The target is large ribosomal subunit protein bL17 from Lawsonia intracellularis.

Target sequence: MRHKNSGKKLNRTPSHRKALFRNMANELIKHGKICTTETKAKELRRIVEPLITLALRNDLHSRRLAFQSMGDHQLVKHLFNNVAPAFVNVPGGYTRITRLALRRKGDCAPMAMIEFTCQKIDEKSI

Starting nanobody, numbered sequentially along the chain: QVQLQESGGGLVQAGGSLRLSCAASGNISDSNQMGWYRQAPGKEREFVAAIFSDRRPSYADSVKGRFTISRDNAKNTVYLQMNSLKPEDTAVYYCASGFGRYWGQGTQVTVSS

Modelled complex:
């Protein structure tokens, strides 16, 4: 007798999923870009863009909240001092997701690049 | 590993102009974001300007309207045109790639009254 699957977004436990996305967010902040599945890139954007907004507030409470999320003191310092200031006075999103032509072997998952970027002048405003 | 080489620093009168250059070499895949930071004596290093691979710049409020960042992708070189310079702009200017993953050695800019 088959049990109906309740459907989790990524088929992972909440703890494992949280650790996965913490690690990916830290890698994105450290390197400025990462390659992953399109689904993971979209979820990562939802996590990282609020971290940039938080870092732009640049107060003690914001640093504590970022550390709770990131778990790495040096990366929090890097985010607040070096990454977030580049987005001061930038309207709109802080990341761009670009689909890649290649698919992941096995499950054929669509791959994408997620990277920090400003809103393009040519695409969004004139 | 990315190597960053700044040039164009010097002494200039208040109200004058100066153009900084930063050439990137090595593993240039890490140079998609480039920017300028500065450190005045006795102060912490602060953000000045950044440009991304799509050439959309951002600026600190203290320099907006006076400084212009631009990029030549063929040369993998970033420029900072500094106009209407003030004594408060006196600092060591550092080129950075990857949001400060890599740093240049710095170039001195001195603005006299």
């Amino acid at each position: 007798m088959r049990h109906k699957n309740s459907g989790k977004k990524l088929n992972r436990t909440p703890s494992h999923r949280k650790a996965l996305f913490r690690n990916m967010a830290n890698e994105l902040i450290k390197h400025g870009k990462i390659c992953t599945t399109e689904t993971k890139a979209k979820e990562l954007r939802r996590i990282v863009e609020p971290l940039i907004t938080l870092a732009l507030r640049n107060d003690l409470h914001s640093r504590r909240l970022a550390f709770q999320s990131m778990g790495d003191h040096q990366l929090v310092k890097h985010l607040f001092n070096n990454v977030a200031p580049a987005f001061v006075n930038v309207p709109g999103g802080y990341t761009r997701i670009t689909r890649l032509a290649l698919r992941r072997k096995g499950d054929c998952a669509p791959m994408a690049m997620i990277e920090f970027t400003c809103q393009k002048i040519d695409e969004k405003s004139i | 590993q990315v190597q960053l080489q700044e040039s164009g620093g010097g002494l200039v009168q208040a109200g004058g102009s100066l153009r900084l250059s930063c050439a990137a070499s090595g593993n240039i895949s890490d140079s998609n974001q480039m920017g300028w930071y500065r450190q005045a004596p006795g102060k912490e290093r602060e953000f000045v300007a950044a440009i991304f691979s799509d050439r959309r710049p951002s600026y600190a409020d203290s320099v907006k309207g006076r400084f212009t960042i631009s990029r030549d992708n063929a040369k993998n070189t970033v420029y900072l045109q500094m106009n209407s310079l003030k004594p408060e702009d006196t600092a060591v200017y550092y080129c950075a790639s990857g949001f400060g993953r890599y740093w240049g050695q710095g170039t001195q800019v001195t603005v006299s009254s």

All structures and outcomes here are computed rather than measured, with each edit's effect inferred from a model of the complex.

## Candidate 1: position 54

The first edit puts tyrosine in place of Asp54 in the binder's CDR2 loop. The aspartate forms a salt bridge with target Arg96 and rests against target Lys120. Would this make binding worse or better?

Prediction: Worse. Tyr54 lies against target Ile121 instead, and binder Phe52 loses its contacts with target Phe87 and Thr117. The salt bridge is gone, and the bulky ring may also unsettle the loop.

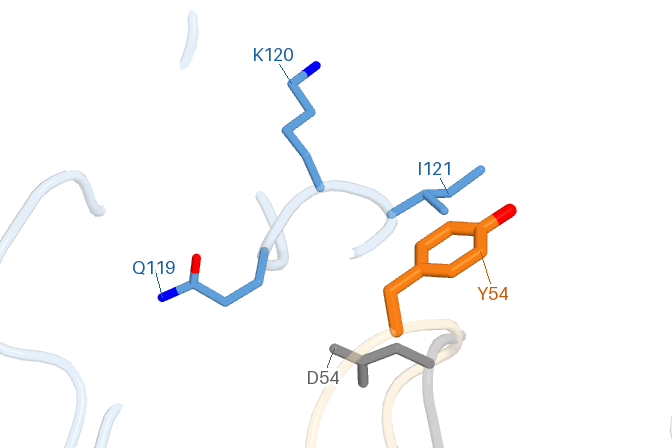
Tyrosine (orange) in place of binder Asp54 (gray), with the old binder overlaid on the new pose near target Gln119, Lys120 and Ile121 (blue). Only one of the repeated predictions is pictured each time, with dashes for its possible hydrogen bonds; some don't hold up in repeat predictions, and the text doesn't count them.

## Candidate 2: positions 52 and 58

Back on the starting design, CDR2 takes methionine in place of Phe52 and lysine in place of Ser58. Phe52 packs against target Phe87, Phe116, Thr117 and Cys118, while Ser58 hydrogen-bonds to the backbone of target Ala86. Could this pair boost binding?

Prediction: No, it likely reduces binding. The pose shifts, leaving Met52 with only Cys118, while Lys58 trades the hydrogen bond for contact with target Val88. Either lost anchor could be responsible.

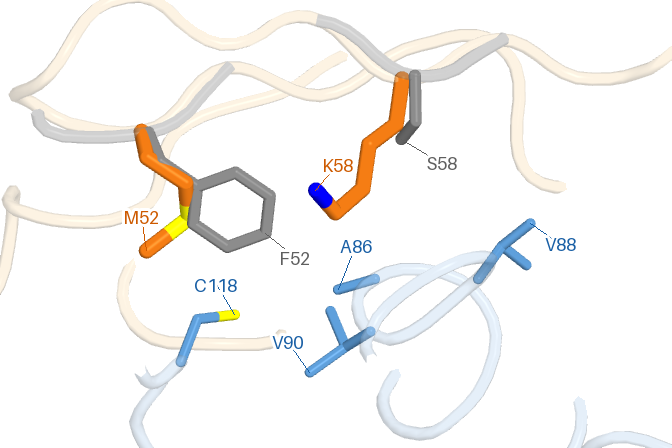
Methionine at 52 and lysine at 58, with the old binder overlaid on the new pose near target Ala86, Val88, Val90 and Cys118.

## Candidate 3: position 52

If we put arginine in place of Phe52 alone, removing the ring from that same target patch, do we lose affinity?

Prediction: Yes, affinity falls. The model finds no reliable binding pose. A flexible, charged side chain is probably a poor substitute for a flat ring on this largely nonpolar surface.

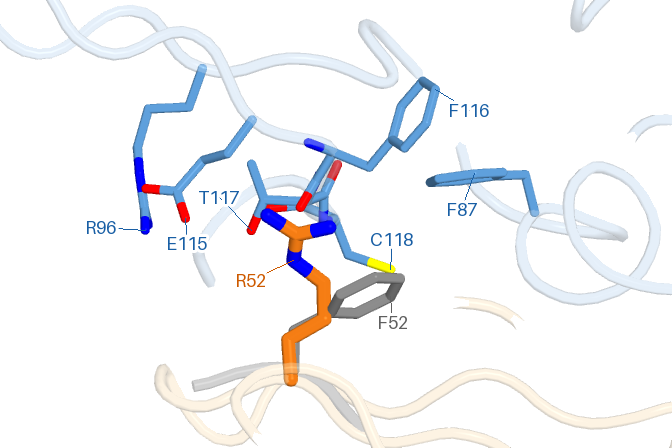
Arginine at 52, overlaid on the earlier pose near target Phe87, Arg96, Phe116, Thr117 and Cys118.

## Candidate 4: position 58

Here glutamate goes in place of Ser58, the binder's link to the backbone of target Ala86. Would the binder fare worse or better?

Prediction: Much worse, with no dependable pose. Serine's hydroxyl can donate a hydrogen bond to a backbone carbonyl, which charged glutamate cannot, and the longer side chain may not fit.

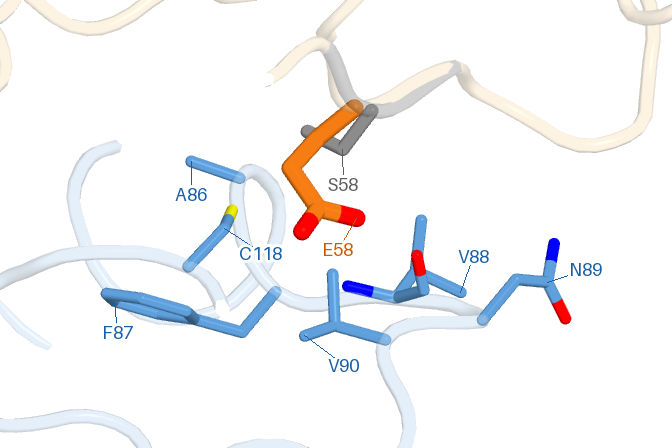
Glutamate at 58, overlaid on the earlier pose near target Ala86, Phe87, Val88 and Asn89.

## Candidate 5: position 55

This candidate has glycine in place of Arg55, a CDR2 residue with no consistent target contact. Could that strengthen binding?

Prediction: Yes, it likely does, and this becomes the best design so far. Gly55 makes no consistent contact either, so contacts don't explain the gain. Glycine may simply let the loop turn more comfortably.

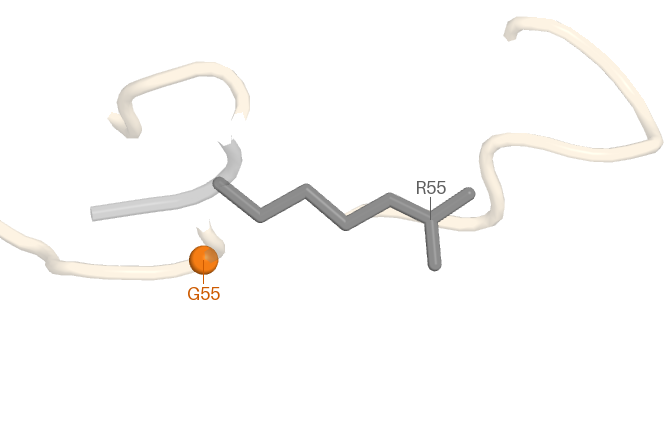
Glycine in place of binder Arg55, with no target residue close enough to draw.

## Candidate 6: positions 99 and 101

With Gly55 kept, CDR3 takes isoleucine in place of Phe99 and valine in place of Arg101. Phe99 nestles among target Val83, Ala86, Phe87 and Phe116, and Arg101 leans on target His31. Do we lose affinity?

Prediction: Yes, it falls sharply. Ile99 gains a backbone hydrogen bond to target His78 but keeps only Val83 and Phe116 of the old patch. Val101 just grazes target Lys30. Both shorter side chains cover less of their old sites, and either may contribute.

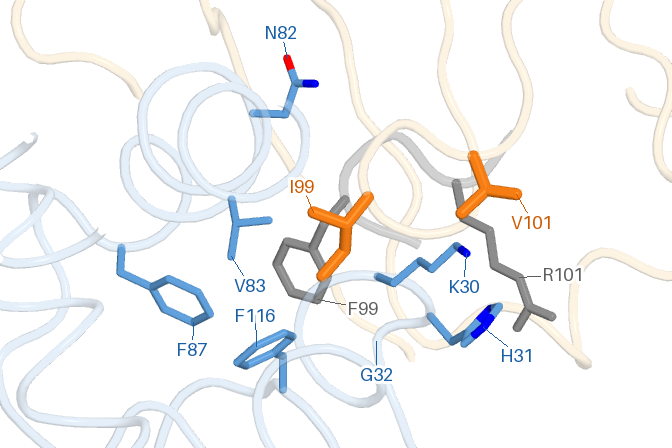
Isoleucine at 99 and valine at 101, near target Lys30, His31, Val83, Phe87 and Phe116.

## Candidate 7: position 33

In the binder's CDR1, methionine goes in place of Gln33, which has no lasting contact with the target. Is binding worse or better?

Prediction: Better, so Met33 joins Gly55 in the best design so far. It only brushes target Ala86, but binder Asp30 gains a backbone hydrogen bond to target Lys33. The benefit may be indirect, through how CDR1 sits.

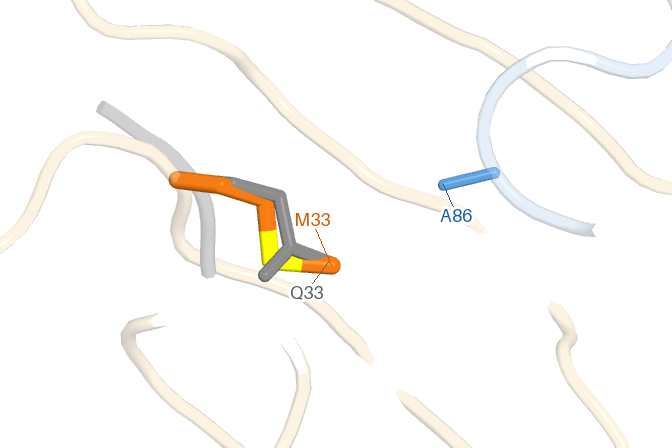
Methionine in place of binder Gln33, near target Ala86.

## Candidate 8: positions 30 and 52

Next come tyrosine in place of Asp30 and lysine in place of Phe52. Asp30 holds target Lys33 through a salt bridge and a backbone hydrogen bond, while Phe52 covers target Phe87, Thr117 and Cys118. Could these edits improve binding?

Prediction: No, they likely weaken it greatly. No convincing pose emerges. Lysine at 52 echoes the earlier arginine, though losing the charge pair at 30 could matter too.

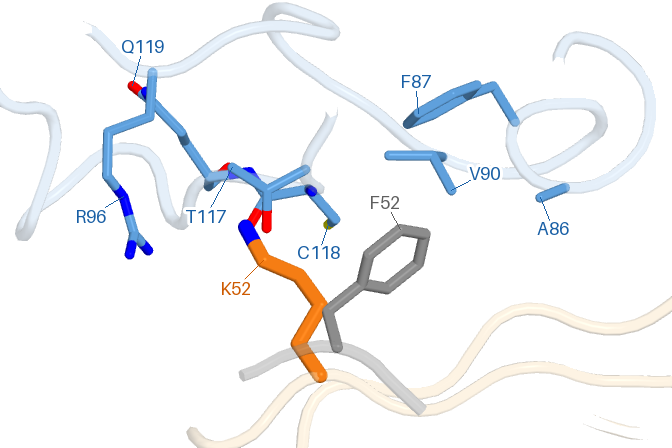
Lysine at 52, overlaid on the earlier pose near target Phe87, Arg96, Thr117 and Cys118.

## Candidate 9: positions 53 and 99

This pair is histidine in place of Ser53, which now hydrogen-bonds to target Arg96, and tyrosine in place of Phe99, on the hydrophobic patch around target Phe87. Does it cost affinity?

Prediction: Yes, affinity drops. Tyr99 keeps the phenylalanine's contacts, but His53 finds no steady partner, and binder Asp30 loses its backbone bond to target Lys33. That casts suspicion on histidine, although tyrosine's added hydroxyl could also be costly in a nonpolar site.

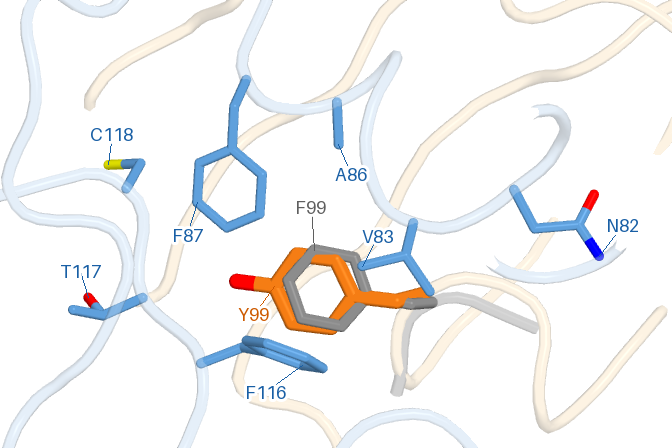
Tyrosine in place of binder Phe99, near target Val83, Ala86, Phe87 and Phe116.

## Candidate 10: positions 54 and 58

CDR2 now takes serine in place of Asp54 and threonine in place of Ser58. By this stage Asp54 only skims target Arg96, Cys118 and Gln119, while Ser58 still bonds to the backbone of target Ala86. Would binding be worse or better?

Prediction: Better, and both edits carry forward. Ser54 hydrogen-bonds to the backbone of target Cys118, and Thr58 preserves the Ala86 bond, though binder Tyr59 loses a backbone bond to target Asn89. Small hydroxyl side chains seem to suit this exposed target backbone, but neither edit can be credited alone.

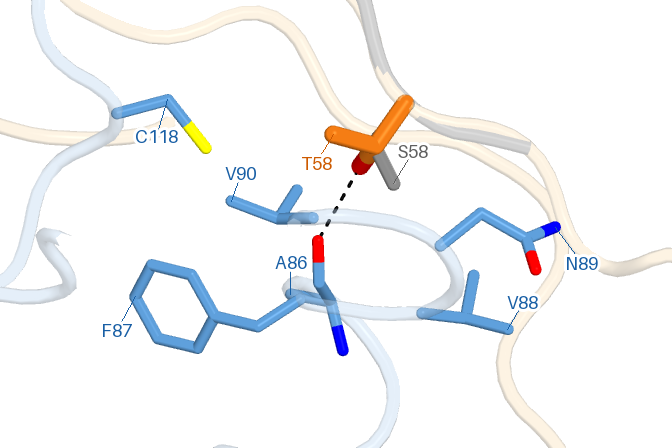
Threonine in place of binder Ser58, near target Ala86, Phe87, Val88 and Asn89.

## Candidate 11: positions 50 and 99

The edits are glutamine in place of Ala50, which lightly touches target Ala86 from CDR2, and glycine in place of Phe99, which sits against target Val83, Ala86, Phe87 and Phe116. Could they boost binding?

Prediction: No, binding likely drops steeply. The model cannot place the binder with confidence. Glycine leaves nothing to fill the hydrophobic patch, and glutamine may crowd Ala86.

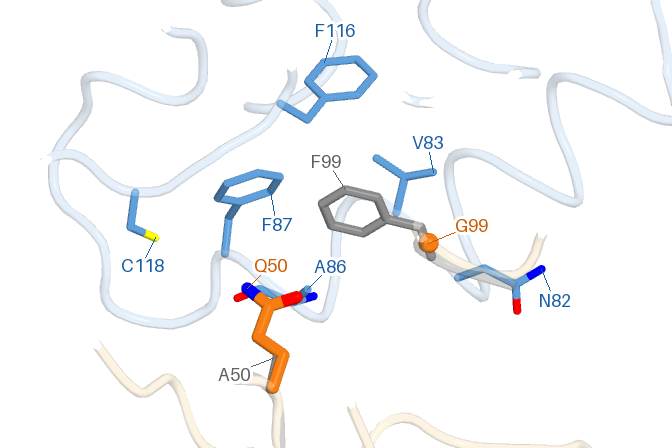
Glycine at 99 and glutamine at 50, overlaid on the earlier pose near target Val83, Ala86, Phe87 and Phe116.

## Candidate 12: position 32

Binder Asn32, in CDR1, hydrogen-bonds to the backbones of target Gly32 and Phe116. If we put arginine in place of Asn32, do we lose affinity?

Prediction: Yes, a great deal. Arg32 forms a salt bridge with target Glu115 but comes close to the like charge of target Arg96. The pose shifts, and binder Ser54 and Arg56 lose their bonds to the backbones of target Cys118 and Gln119. Reaching into this mixed-charge site seems to cost more than the bridge returns.

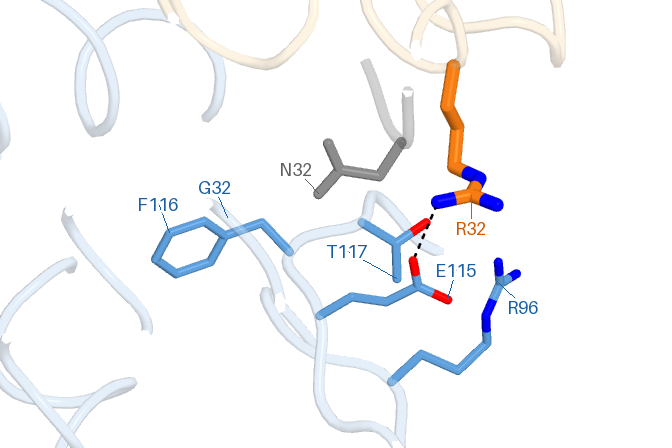
Arginine in place of binder Asn32, near target Gly32, Arg96, Glu115 and Phe116.

## Candidate 13: positions 32 and 98

Returning to the best design so far, this candidate combines arginine in place of the backbone-binding Asn32 with tyrosine in place of Gly98, a CDR3 residue without a steady target contact. Is the result worse or better?

Prediction: Better, and both edits are kept. Tyr98 lies against target Gly32 and Lys33 and hydrogen-bonds to target Glu115, while Arg32 now makes no consistent contact. Binder Ser53 gains hydrogen bonds to target Glu115 and Thr117, and binder Ser29 gains one to Lys33.

Since arginine alone is predicted to hurt, tyrosine appears to drive the gain. It may both add contact surface and keep Arg32 away from target Arg96.

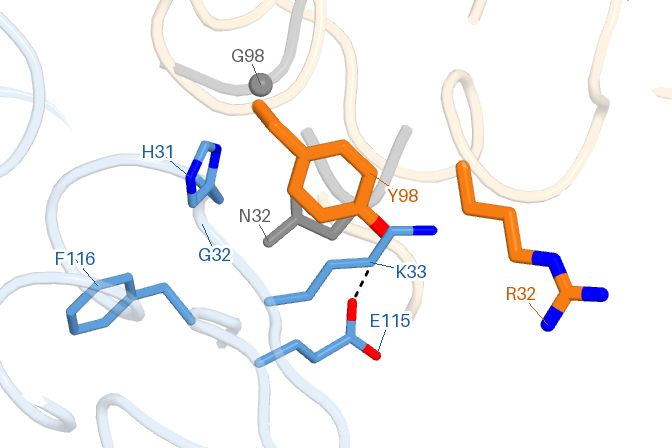
Tyrosine at 98 and arginine at 32, near target Gly32, Lys33, Glu115 and Phe116.

## Candidate 14: positions 52 and 56

CDR2 takes tryptophan in place of Phe52 and glutamate in place of Arg56. Phe52 currently contacts target Ala86, Phe87, Thr117 and Cys118. Arg56 rests on Cys118 and bonds to the backbone of target Gln119. Could this tighten binding?

Prediction: No, it likely weakens it substantially. Trp52 adds contact with target Phe116, but Glu56 lacks the Gln119 bond. Binder Ser29 and Asp30 lose bonds to target Lys33, and binder Arg32 approaches target Arg96 again. Either the larger ring or the charge reversal could cause this disruption.

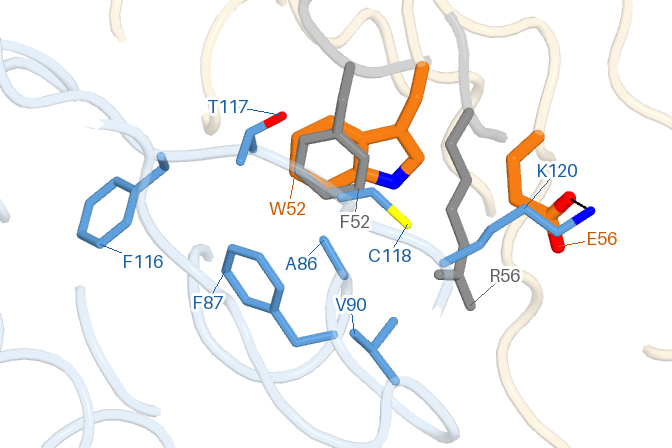
Tryptophan at 52 and glutamate at 56, near target Ala86, Phe87, Phe116, Cys118 and Lys120.

## Candidate 15: positions 56 and 98

Here phenylalanine goes in place of Arg56, the partner of target Cys118 and Gln119, and glutamate in place of Tyr98, which spans target Gly32, Lys33 and Glu115. Do we give up affinity?

Prediction: Yes, by a wide margin. Phe56 packs against target Val90 and Cys118 but cannot supply arginine's hydrogen bond. Glu98 has no stable contact, perhaps because Glu115 repels it. Binder Ser53 loses its bond to Glu115, and binder Arg32 again nears target Arg96. Both edits may share the blame.

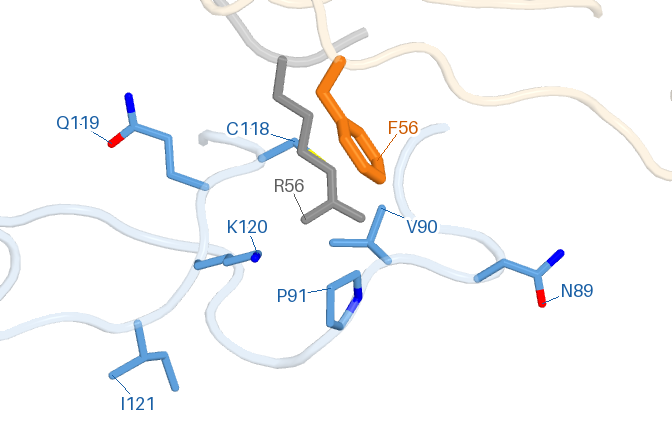
Phenylalanine in place of binder Arg56, near target Val90, Cys118 and Gln119.

## Candidate 16: positions 53 and 58

This candidate has histidine in place of Ser53, which bonds to target Glu115 and Thr117, and methionine in place of Thr58, which bonds to the backbone of target Ala86. Would it bind worse or better?

Prediction: Far worse, with no trustworthy pose. Each edit swaps a small hydrogen-bonding hydroxyl for a larger group, probably at a spot with little spare room.

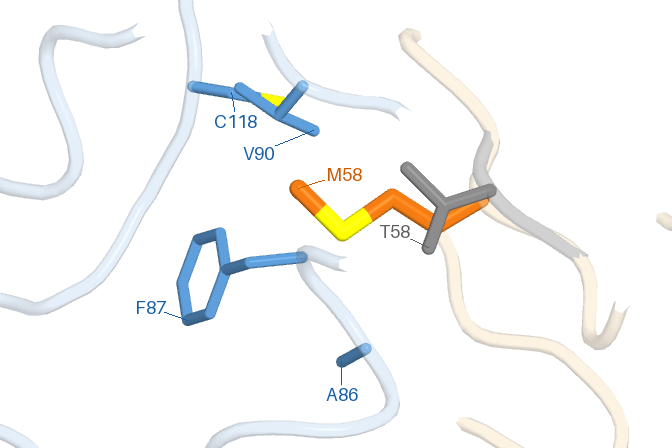
Methionine at 58, overlaid on the earlier pose near target Ala86, Phe87, Val90 and Cys118.

## Candidate 17: positions 53 and 101

The edits are lysine in place of Ser53, beside target Glu115 and Thr117, and asparagine in place of Arg101, which packs against target His31 but sits near the like charge of target Lys33. Could they enhance binding?

Prediction: No, binding likely suffers badly. The model settles on no clear pose. Lysine may be too long for serine's niche, and asparagine may give up the His31 contact.

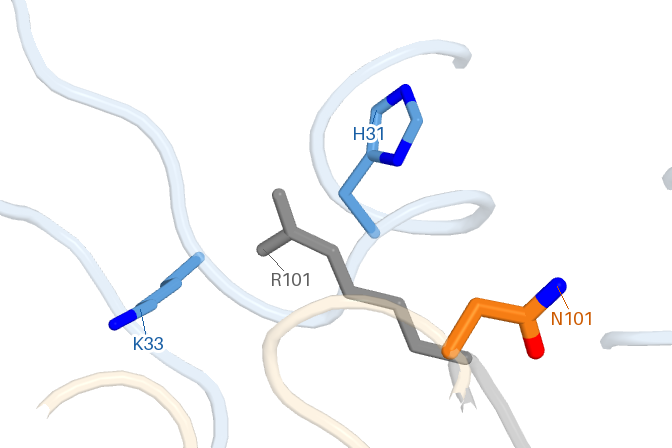
Asparagine at 101, overlaid on the earlier pose near target His31 and Lys33.

## What this target wants

Candidate 13 is the best overall, carrying Arg32, Met33, Ser54, Gly55, Thr58 and Tyr98. It is predicted to bind far better than the starting nanobody, with a confidently modelled interface.

Final sequence: QVQLQESGGGLVQAGGSLRLSCAASGNISDSRMMGWYRQAPGKEREFVAAIFSSGRPTYADSVKGRFTISRDNAKNTVYLQMNSLKPEDTAVYYCASYFGRYWGQGTQVTVSS

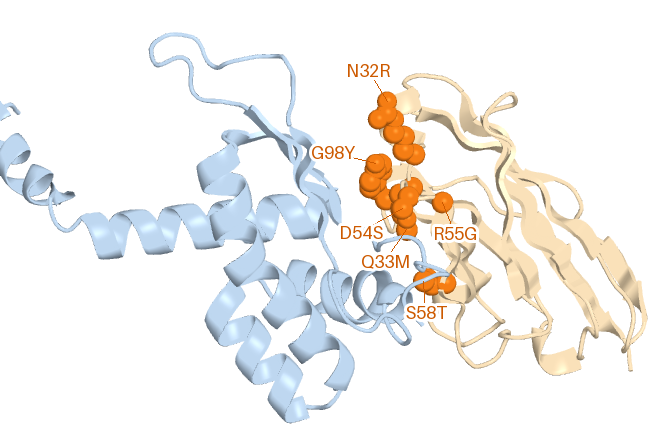
The final complex, with the target in pale blue, the binder in pale orange and side chains that differ from the start as orange spheres.

The predictions favor phenylalanine at binder positions 52 and 99, covering the nonpolar surface around target Ala86, Phe87 and Phe116. Every candidate replacing either ring fares worse, though most carry a second edit. At 98 they favor tyrosine, whose ring lies over target Gly32 and Lys33 while its hydroxyl can reach Glu115.

Around this core, the models prefer small hydroxyl side chains at binder positions 53, 54 and 58, bonding to target Glu115, Thr117 and the backbones of Cys118 and Ala86. Binder Arg56 holds the backbone of target Gln119, Ser29 and Asp30 engage target Lys33, and Arg101 rests on target His31. Binder Gly55 and Met33 appear to help indirectly. Framework residues Tyr37, Phe47 and Asp61, never edited, contact the target stretch from Asn82 to Asn89.

The predictions argue against positive charge at binder position 52, long or bulky side chains at 53, 54 and 58, and arginine at 32 without Tyr98 beside it. On this target, a new salt bridge seems a poor trade when it disturbs the aromatic packing and backbone hydrogen bonds.